The binder covered a surface of a bacterial aminoglycoside N(6')-acetyltransferase type 1 made up of a strand and its neighboring loops, next to a pocket lined with aromatic and acidic side chains. The starting design, a 77-residue minibinder, laid its second and third helices over the loops and extended an arginine-rich tail into the pocket. All structures and binding effects here were computed, and none were measured.

Target sequence: MTEHDLAMLYEWLNRSHIVEWWGGEEARPTLADVQEQYLPSVLAQESVTPYIALLNGEPIGYAQSYVALGSGDGWWEEETDPGVRGIDQLLANASQLGKGLGTKLVRALVELLFNDPEVTKIQTDPSPSNLRAIRCYEKAGFERQGTVTTPDGPAVYMVQTRQAFERTRSDA

Starting binder: MTEEERQILEAFLAAARAADAAGNGKLALDLLLAMARYINSLDPDSEEMRRELKEYREEVKEMASKFSGRRDNRRRR

Predicted structure:
Amino acid sequence: MTEHDLAMLYEWLNRSHIVEWWGGEEARPTLADVQEQYLPSVLAQESVTPYIALLNGEPIGYAQSYVALGSGDGWWEEETDPGVRGIDQLLANASQLGKGLGTKLVRALVELLFNDPEVTKIQTDPSPSNLRAIRCYEKAGFERQGTVTTPDGPAVYMVQTRQAFERTRSDA
Amino acid sequence: MTEEERQILEAFLAAARAADAAGNGKLALDLLLAMARYINSLDPDSEEMRRELKEYREEVKEMASKFSGRRDNRRRR
Repeated sequence: MTEHDLAMLYEWLNRSHIVEWWGGEEARPTLADVQEQYLPSVLAQESVTPYIALLNGEPIGYAQSYVALGSGDGWWEEETDPGVRGIDQLLANASQLGKGLGTKLVRALVELLFNDPEVTKIQTDPSPSNLRAIRCYEKAGFERQGTVTTPDGPAVYMVQTRQAFERTRSDA
Repeated sequence: MTEEERQILEAFLAAARAADAAGNGKLALDLLLAMARYINSLDPDSEEMRRELKEYREEVKEMASKFSGRRDNRRRR
């Protein structure tokens, strides 16, 4: 992802199906907000890696990964494993929801992250009411660990360990 | 905790601080993550050692939070 993607991301973040789950009180950001919050040099200073997901060369979504240890501001305060990464993603087009594209995006991101040998586990924290996201993660190989409290409210904590990932890879 | 173990931990912190002061936040974060791996490799044998390691873990978390990226993007699906 580069700074040239920010106008596209701005337009996506203002779509109703994305506003439902993304942004909280800052949902429907202005272009200036997106330029300040998603600039790759800013995200890199905050241990976040942004991605534009492509399907056959076409942008279909945004994703990001983050380092869980040291997140601050009440996030993941009990985490001690420096190898944990979290992920978040969205699909740009509402007509593609529920058709397996999200699962493919998540699987690709998991594979990319586990290419780094220091990564031991990948986590997600969907809202308990976001049943589509929860199912998407389960199909991508994540397992529920329980409900946790986050600064944004309750979440379903889900993980995929390196061992679990490698087991499914050797079966393919 | 042995004096060698303490010296290694302090060396990680010193290196991370130097990298941060030089403007290399990625190296600073990488050093802090390596420090956390080293802490996790230790097997504490007393309550005092557990307390000391907890204090070093808190230092890692505090320094790493300068590089936390969840602040503006925490509101997601």

Each variant was built on the reference, meaning the best design up to that point, and compared with it. Residues belong to the binder unless labelled as the target's.

## V60->T, F67->L, R75->K

The variant with V60->T, F67->L and R75->K showed a large predicted loss in affinity. In helix 3, V60 had grazed target L69 and F67 had hydrogen-bonded through its backbone to target S47, while R75 in the tail lay against target G23 and G24. The variant could not be placed reliably, and no single substitution could be blamed.

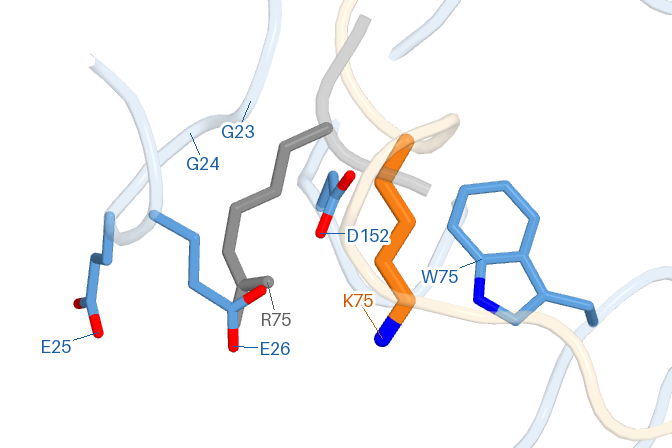
R75->K near target G23, G24 and W75, with the old side chain in gray, the new one in orange and target residues in blue. Each close-up shows one of several predicted models, with close polar atoms joined by dashes; only those that persist from model to model count as bonds in the text.

## S68->E

S68->E was predicted to perform far worse than the reference. At the start of the tail, S68 had nestled against target S71 and hydrogen-bonded to its backbone. Glutamate gave no dependable pose, perhaps because it is too long for that spot and brings negative charge to an acidic surface.

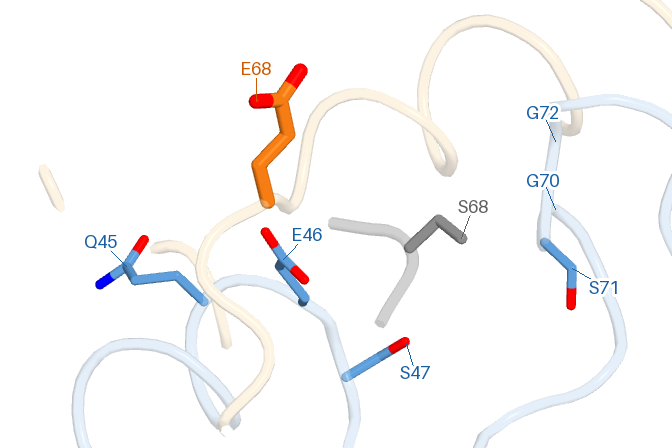
S68->E laid onto the earlier pose, near target E46, S47 and S71.

## R71->Y, R74->Y, R76->I

Predicted affinity decreased after R71->Y, R74->Y and R76->I in the tail. R74 and R76 had formed salt bridges with target D152 and D125, respectively, while R71 only brushed target D73. In a shifted pose, Y71 met target E46, Y74 met target Q37 and Y38, and I76 met target W22 and Q89. The new packing probably did not repay the lost charge pairing.

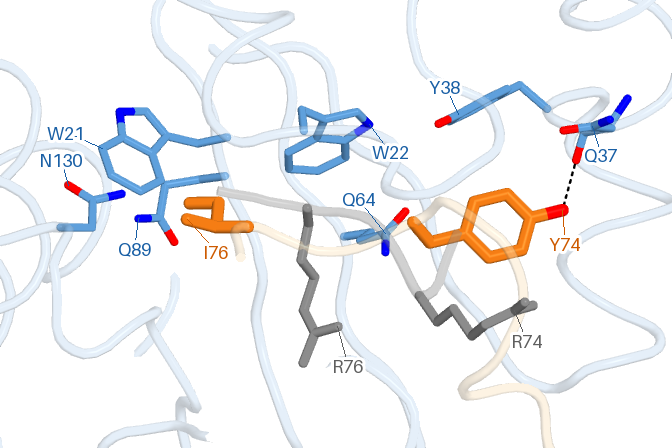
R76->I and R74->Y among target W22, Q37, Y38 and Q89.

## L29->E

Scored against the target, L29->E gave a large predicted drop in affinity. L29, in helix 2, had rested on target S47, and with glutamate the binding mode became uncertain. A likely reason is the cost of stripping water from a carboxylate where leucine had fitted.

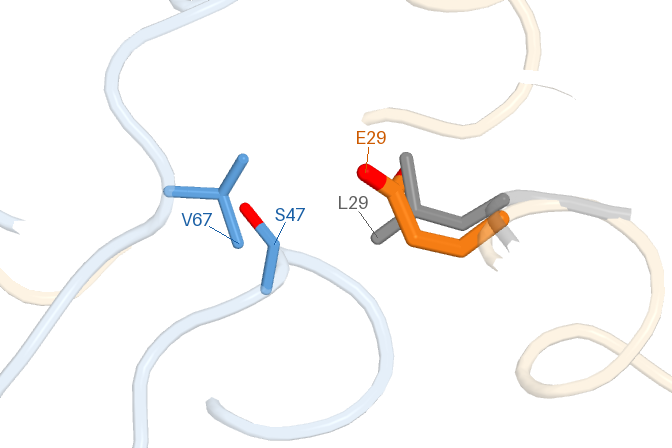
L29->E overlaid on the earlier pose, beside target S47 and V67.

## R37->Y

The R37->Y variant fared far worse than the reference in the prediction. From helix 2, R37 had lain against target P82 and E118, forming a salt bridge with the latter. No convincing complex emerged with tyrosine, which offers packing surface but cannot replace that charge.

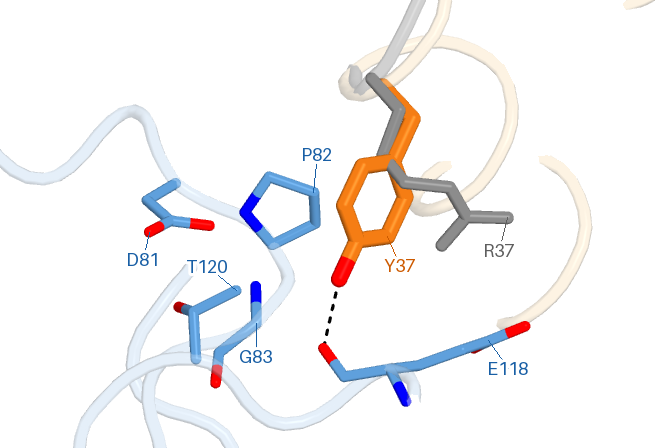
R37->Y near target P82 and E118.

## A36->L, A64->S, R70->E

Modelled affinity fell sharply with A36->L, A64->S and R70->E. A36 in helix 2 had sat against target P82, and A64 in helix 3 had skimmed target L69 and G70. In the tail, R70 had packed and hydrogen-bonded with target Y66 and formed salt bridges with target D88 and D125. The variant had no trustworthy pose. Reversing the charge beside those aspartates is an obvious suspect, although crowding at position 36 could also have contributed.

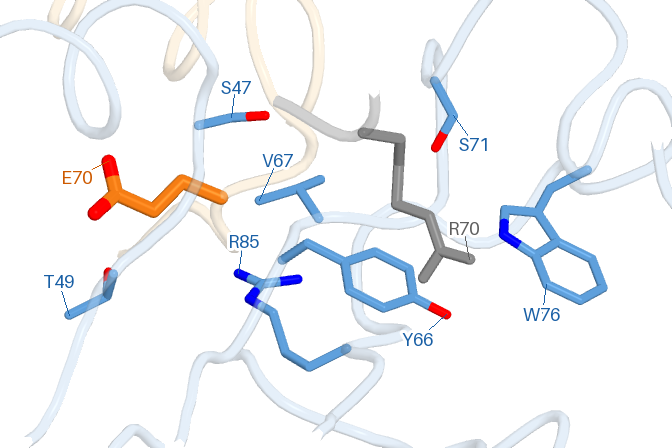
R70->E laid onto the earlier pose, near target Y66, S71 and W76.

## M63->F

M63->F produced essentially no change in predicted affinity. Neither side chain at this helix 3 position kept in touch with the target, so the ring added nothing to the interface. N73 lost its hydrogen bond to target Q64 at no apparent cost, and M63 stayed.

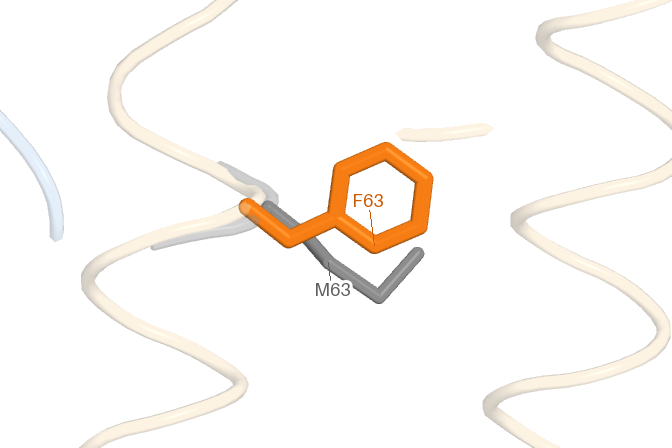
M63->F, with no target residue close enough to be drawn.

## N40->A

N40->A was computed to bind far less well than the reference. N40, in helix 2, had hydrogen-bonded to the backbone of target T80. Alanine has no side-chain group to make that bond, and the variant lacked a credible pose, suggesting that the amide helped fix the helix on this loop.

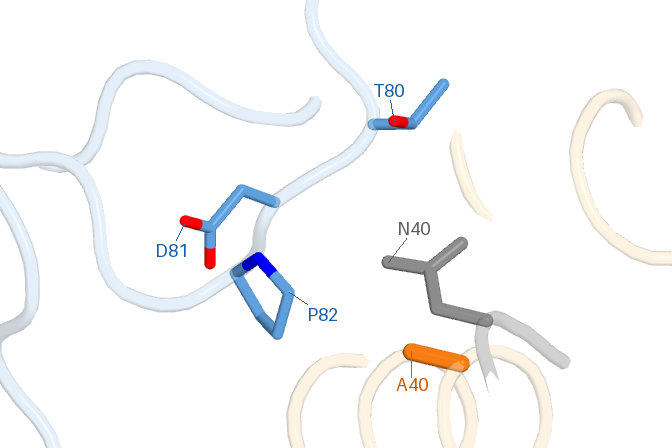
N40->A beside target T80, D81 and P82.

## F67->L, R74->E

Predicted affinity decreased with F67->L and R74->E together. F67 had bonded to target S47 through its backbone, and R74 had paired with target D152. The new contacts could not be read because the pose was unreliable. Leucine retains the same backbone groups, so repulsion between E74 and the acidic pocket seems the likelier cause.

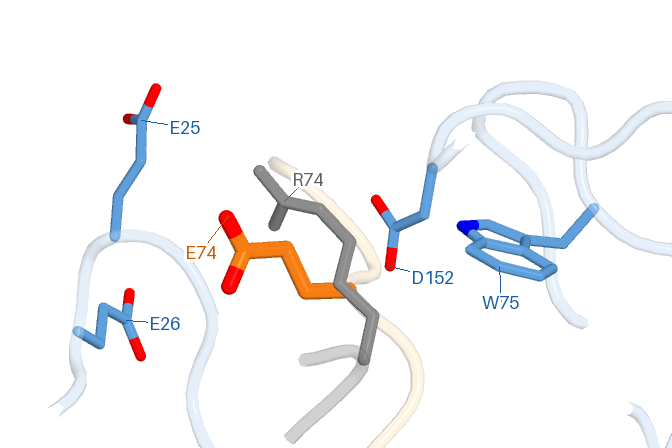
R74->E near target E25, E26 and D152.

## A64->L

Against the target, A64->L gave a predicted gain in affinity. Where alanine had hardly reached target L69 and G70, leucine settled firmly against them, probably burying more nonpolar surface under helix 3. The gain came even though L33 lost touch with target L69 and N73 lost its bond to target Q64. This variant became the reference.

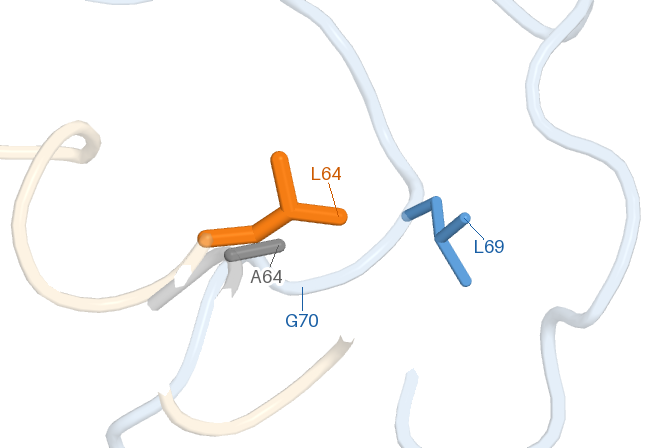
A64->L against target L69 and G70.

## S65->R

S65->R was predicted to outperform the reference and was carried forward. Arginine preserved the backbone hydrogen bond from this helix 3 position to target G70, while adding packing against target G72 and a salt bridge with target D73. The pose also shifted, bringing R70 into contact with target Y66 and D88 as in the starting design. The benefit may therefore have been partly local and partly a better seating of the tail.

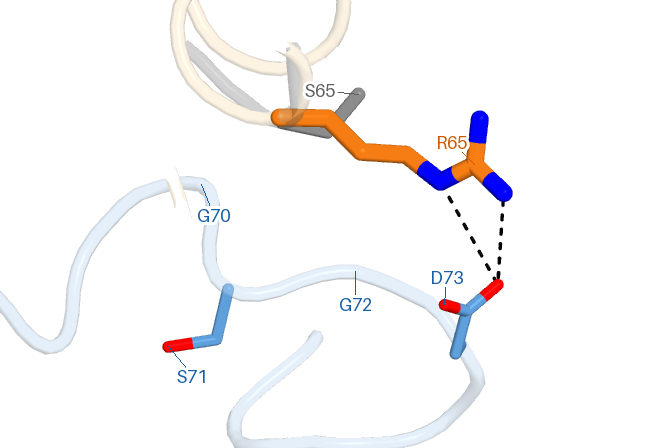
S65->R alongside target G70, G72 and D73.

## D20->E, D43->E, R57->M

Computed affinity increased following D20->E, D43->E and R57->M, and all three were kept. Position 20 in helix 1 and position 43 in a loop had no lasting target contact before or after. R57 in helix 3 had none either, but methionine reached target L69 and T80. Extra nonpolar cover for target L69 is the most plausible explanation, though M57 was never tested alone.

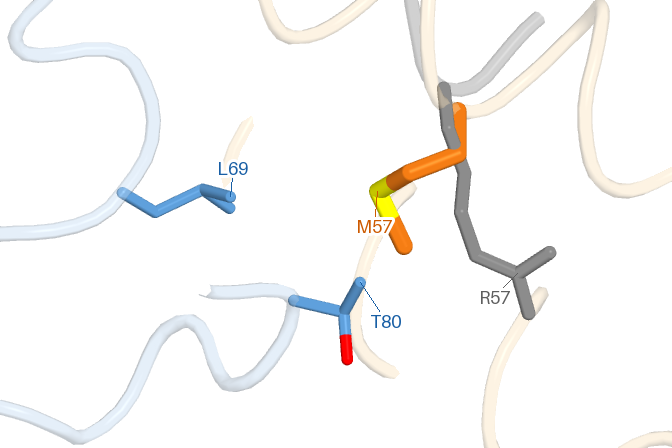
R57->M next to target L69 and T80.

## L64->A

The reversion L64->A brought a predicted loss in affinity. Alanine again made only glancing contact with target L69 and G70, and K61 came away from target G70. This supported the idea that bulk at position 64 still mattered in the updated design, and leucine was retained.

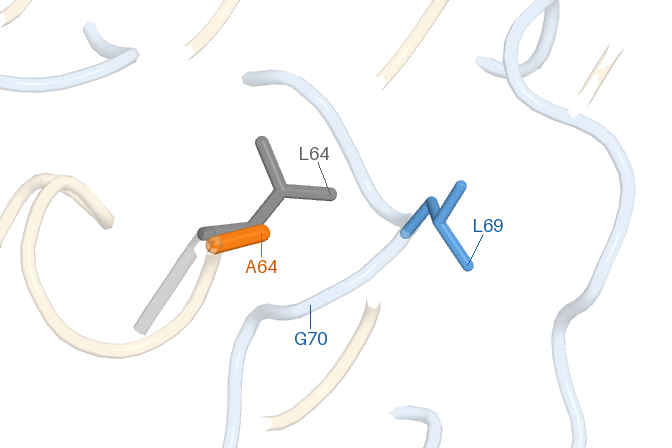
L64->A facing target L69 and G70.

## L64->I

L64->I performed on par with the reference in the prediction. Isoleucine covered target L69 and G70 as leucine had, although the pose moved. S68 left target S71 for target E46 and S47, and R65 lost its salt bridge with target D73. Nonpolar bulk seemed to count for more than branching, and L64 remained in the reference.

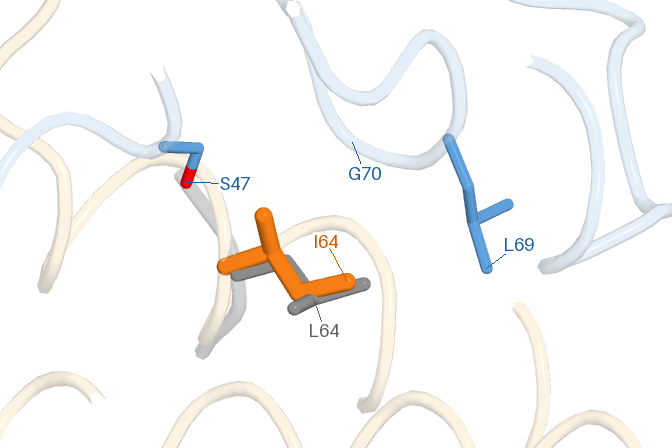
L64->I near target S47, L69 and G70.

## F67->L, R71->Q

Predicted affinity rose with F67->L and R71->Q, making this the new reference. L67 kept the backbone-to-backbone hydrogen bond with target S47, though a further bond to that serine disappeared. R71 had by now been lying against target Q37 and Y38. Glutamine made no persistent contact, and R74 took over those partners. The backbone of binder G23 also gained a bond to target Q45, while R65 lost its salt bridge with target D73.

The tail may have found a better arrangement, but neither substitution was isolated. The result did suggest that F67->L was not the main problem in the earlier variants containing it.

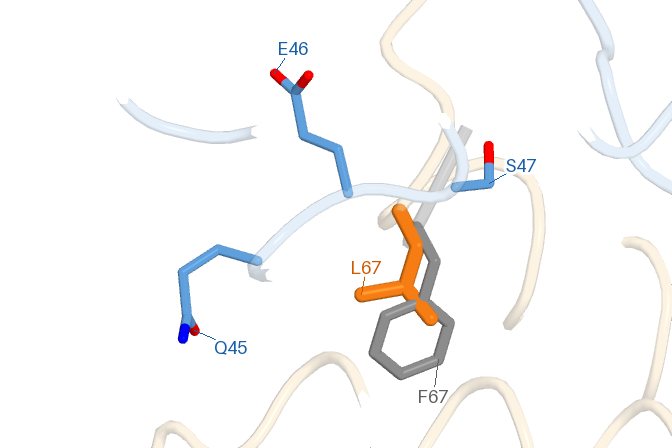
F67->L beside target Q45, E46 and S47.

## R65->K, R70->M, D72->N

Scored against the target, R65->K, R70->M and D72->N gave a large predicted loss. K65 touched target G72 and paired with target D73, but lacked the backbone bond to target G70. M70 gave up arginine's interactions with target Y66, D88 and D125 and merely brushed target E46. N72 met target W75, removing the like-charge approach of D72 to target D152.

The pose shifted, and L33 and M57 lost contact with target V67 and L69, respectively. Losing the R70 anchor may have outweighed any relief of repulsion, although the effects could not be separated.

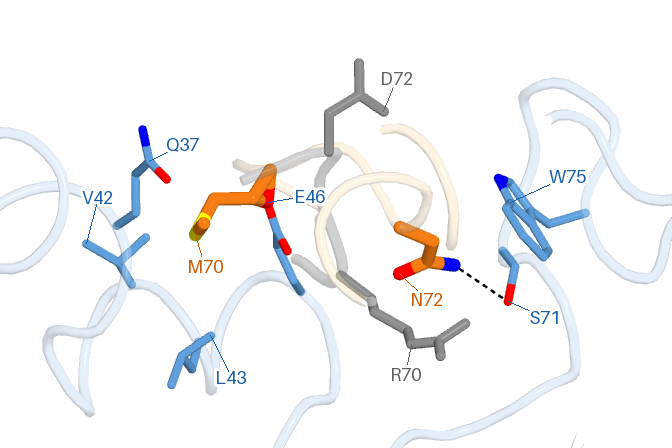
R70->M and D72->N near target Q37, E46 and W75, with the old binder laid onto the new pose.

## R65->L

R65->L was predicted to do far worse than the reference, which stayed unchanged. Leucine still touched target G72, but the backbone bond to target G70 was gone. M57 and K61 also lost packing with target L69 and G70, and binder G23 lost its bond to target Q45. Since both serine and arginine had supported the backbone bond, a nonpolar side chain may have seated helix 3 poorly on this polar stretch of loop.

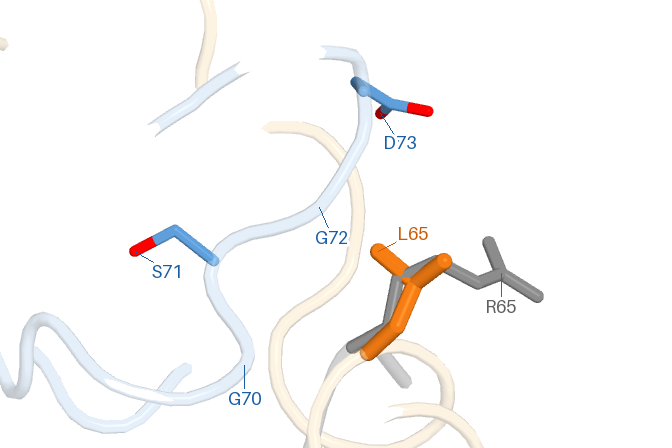
R65->L near target G70, G72 and D73.

## K26->L, K61->R, N73->R

Expected affinity dropped steeply after K26->L, K61->R and N73->R. In helix 2, L26 rested against target A44 in place of a backbone hydrogen bond to it. In helix 3, R61 stayed on target L69, left target G70, and moved its hydrogen bond from the backbone of target E77 to that of target E79. In the tail, R73 engaged target E26 and Q37, where asparagine had made only light contacts. M57 lost target L69 and binder G23 lost target Q45. These changes suggest a disturbed fit but do not identify the substitution responsible.

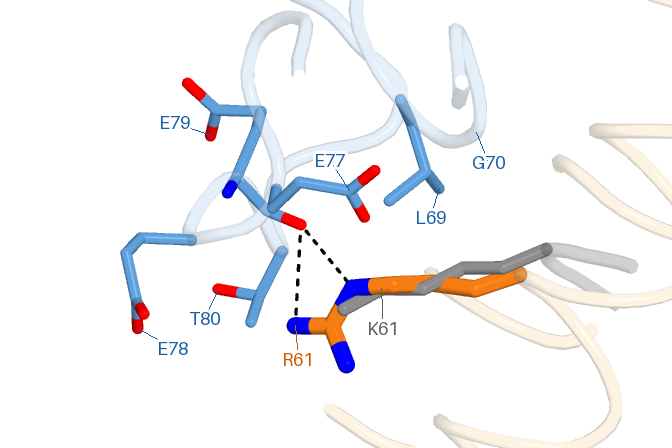
K61->R near target L69, G70, E77 and E79.

## What the predictions favor

The best design overall carried D20->E, D43->E, R57->M, A64->L, S65->R, F67->L and R71->Q. It was predicted to bind far better than the starting design, with a confidently modelled interface.

Final binder: MTEEERQILEAFLAAARAAEAAGNGKLALDLLLAMARYINSLEPDSEEMRRELKEYMEEVKEMLRKLSGRQDNRRRR

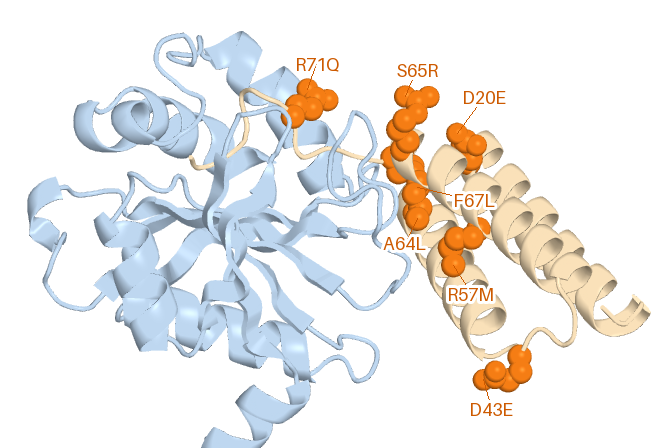
The final complex, with the target in pale blue, the binder in pale orange and side chains that differ from the start as orange spheres.

On helix 2, the predictions favored keeping L29 against target S47 and V67, R37 paired with target E118, and N40 bonded to the backbone of target T80. L33 and A36 completed the cover over target P82, though neither was tested alone.

On helix 3, they favored nonpolar bulk around target L69, from leucine or isoleucine at 64 and probably methionine at 57. Arginine was preferred at 65, with its backbone bonded to target G70, although its salt bridge with target D73 appeared dispensable. Position 67 bound through its backbone and accommodated leucine, while 68 suited serine.

In the tail, the predictions favored arginines facing the acidic pocket, on evidence from combined substitutions. In the final model, R70 and R76 paired with target D88 and D125, R74 with target E46, and R75 with target D152, while R77 lay against target W21. Position 71 did not need its charge.

The changes to avoid, by these predictions, are glutamate at 29 or 68, tyrosine at 37, alanine at 40 or 64, leucine at 65 and, less certainly, neutral or acidic replacements for the arginines at 70, 74 and 76.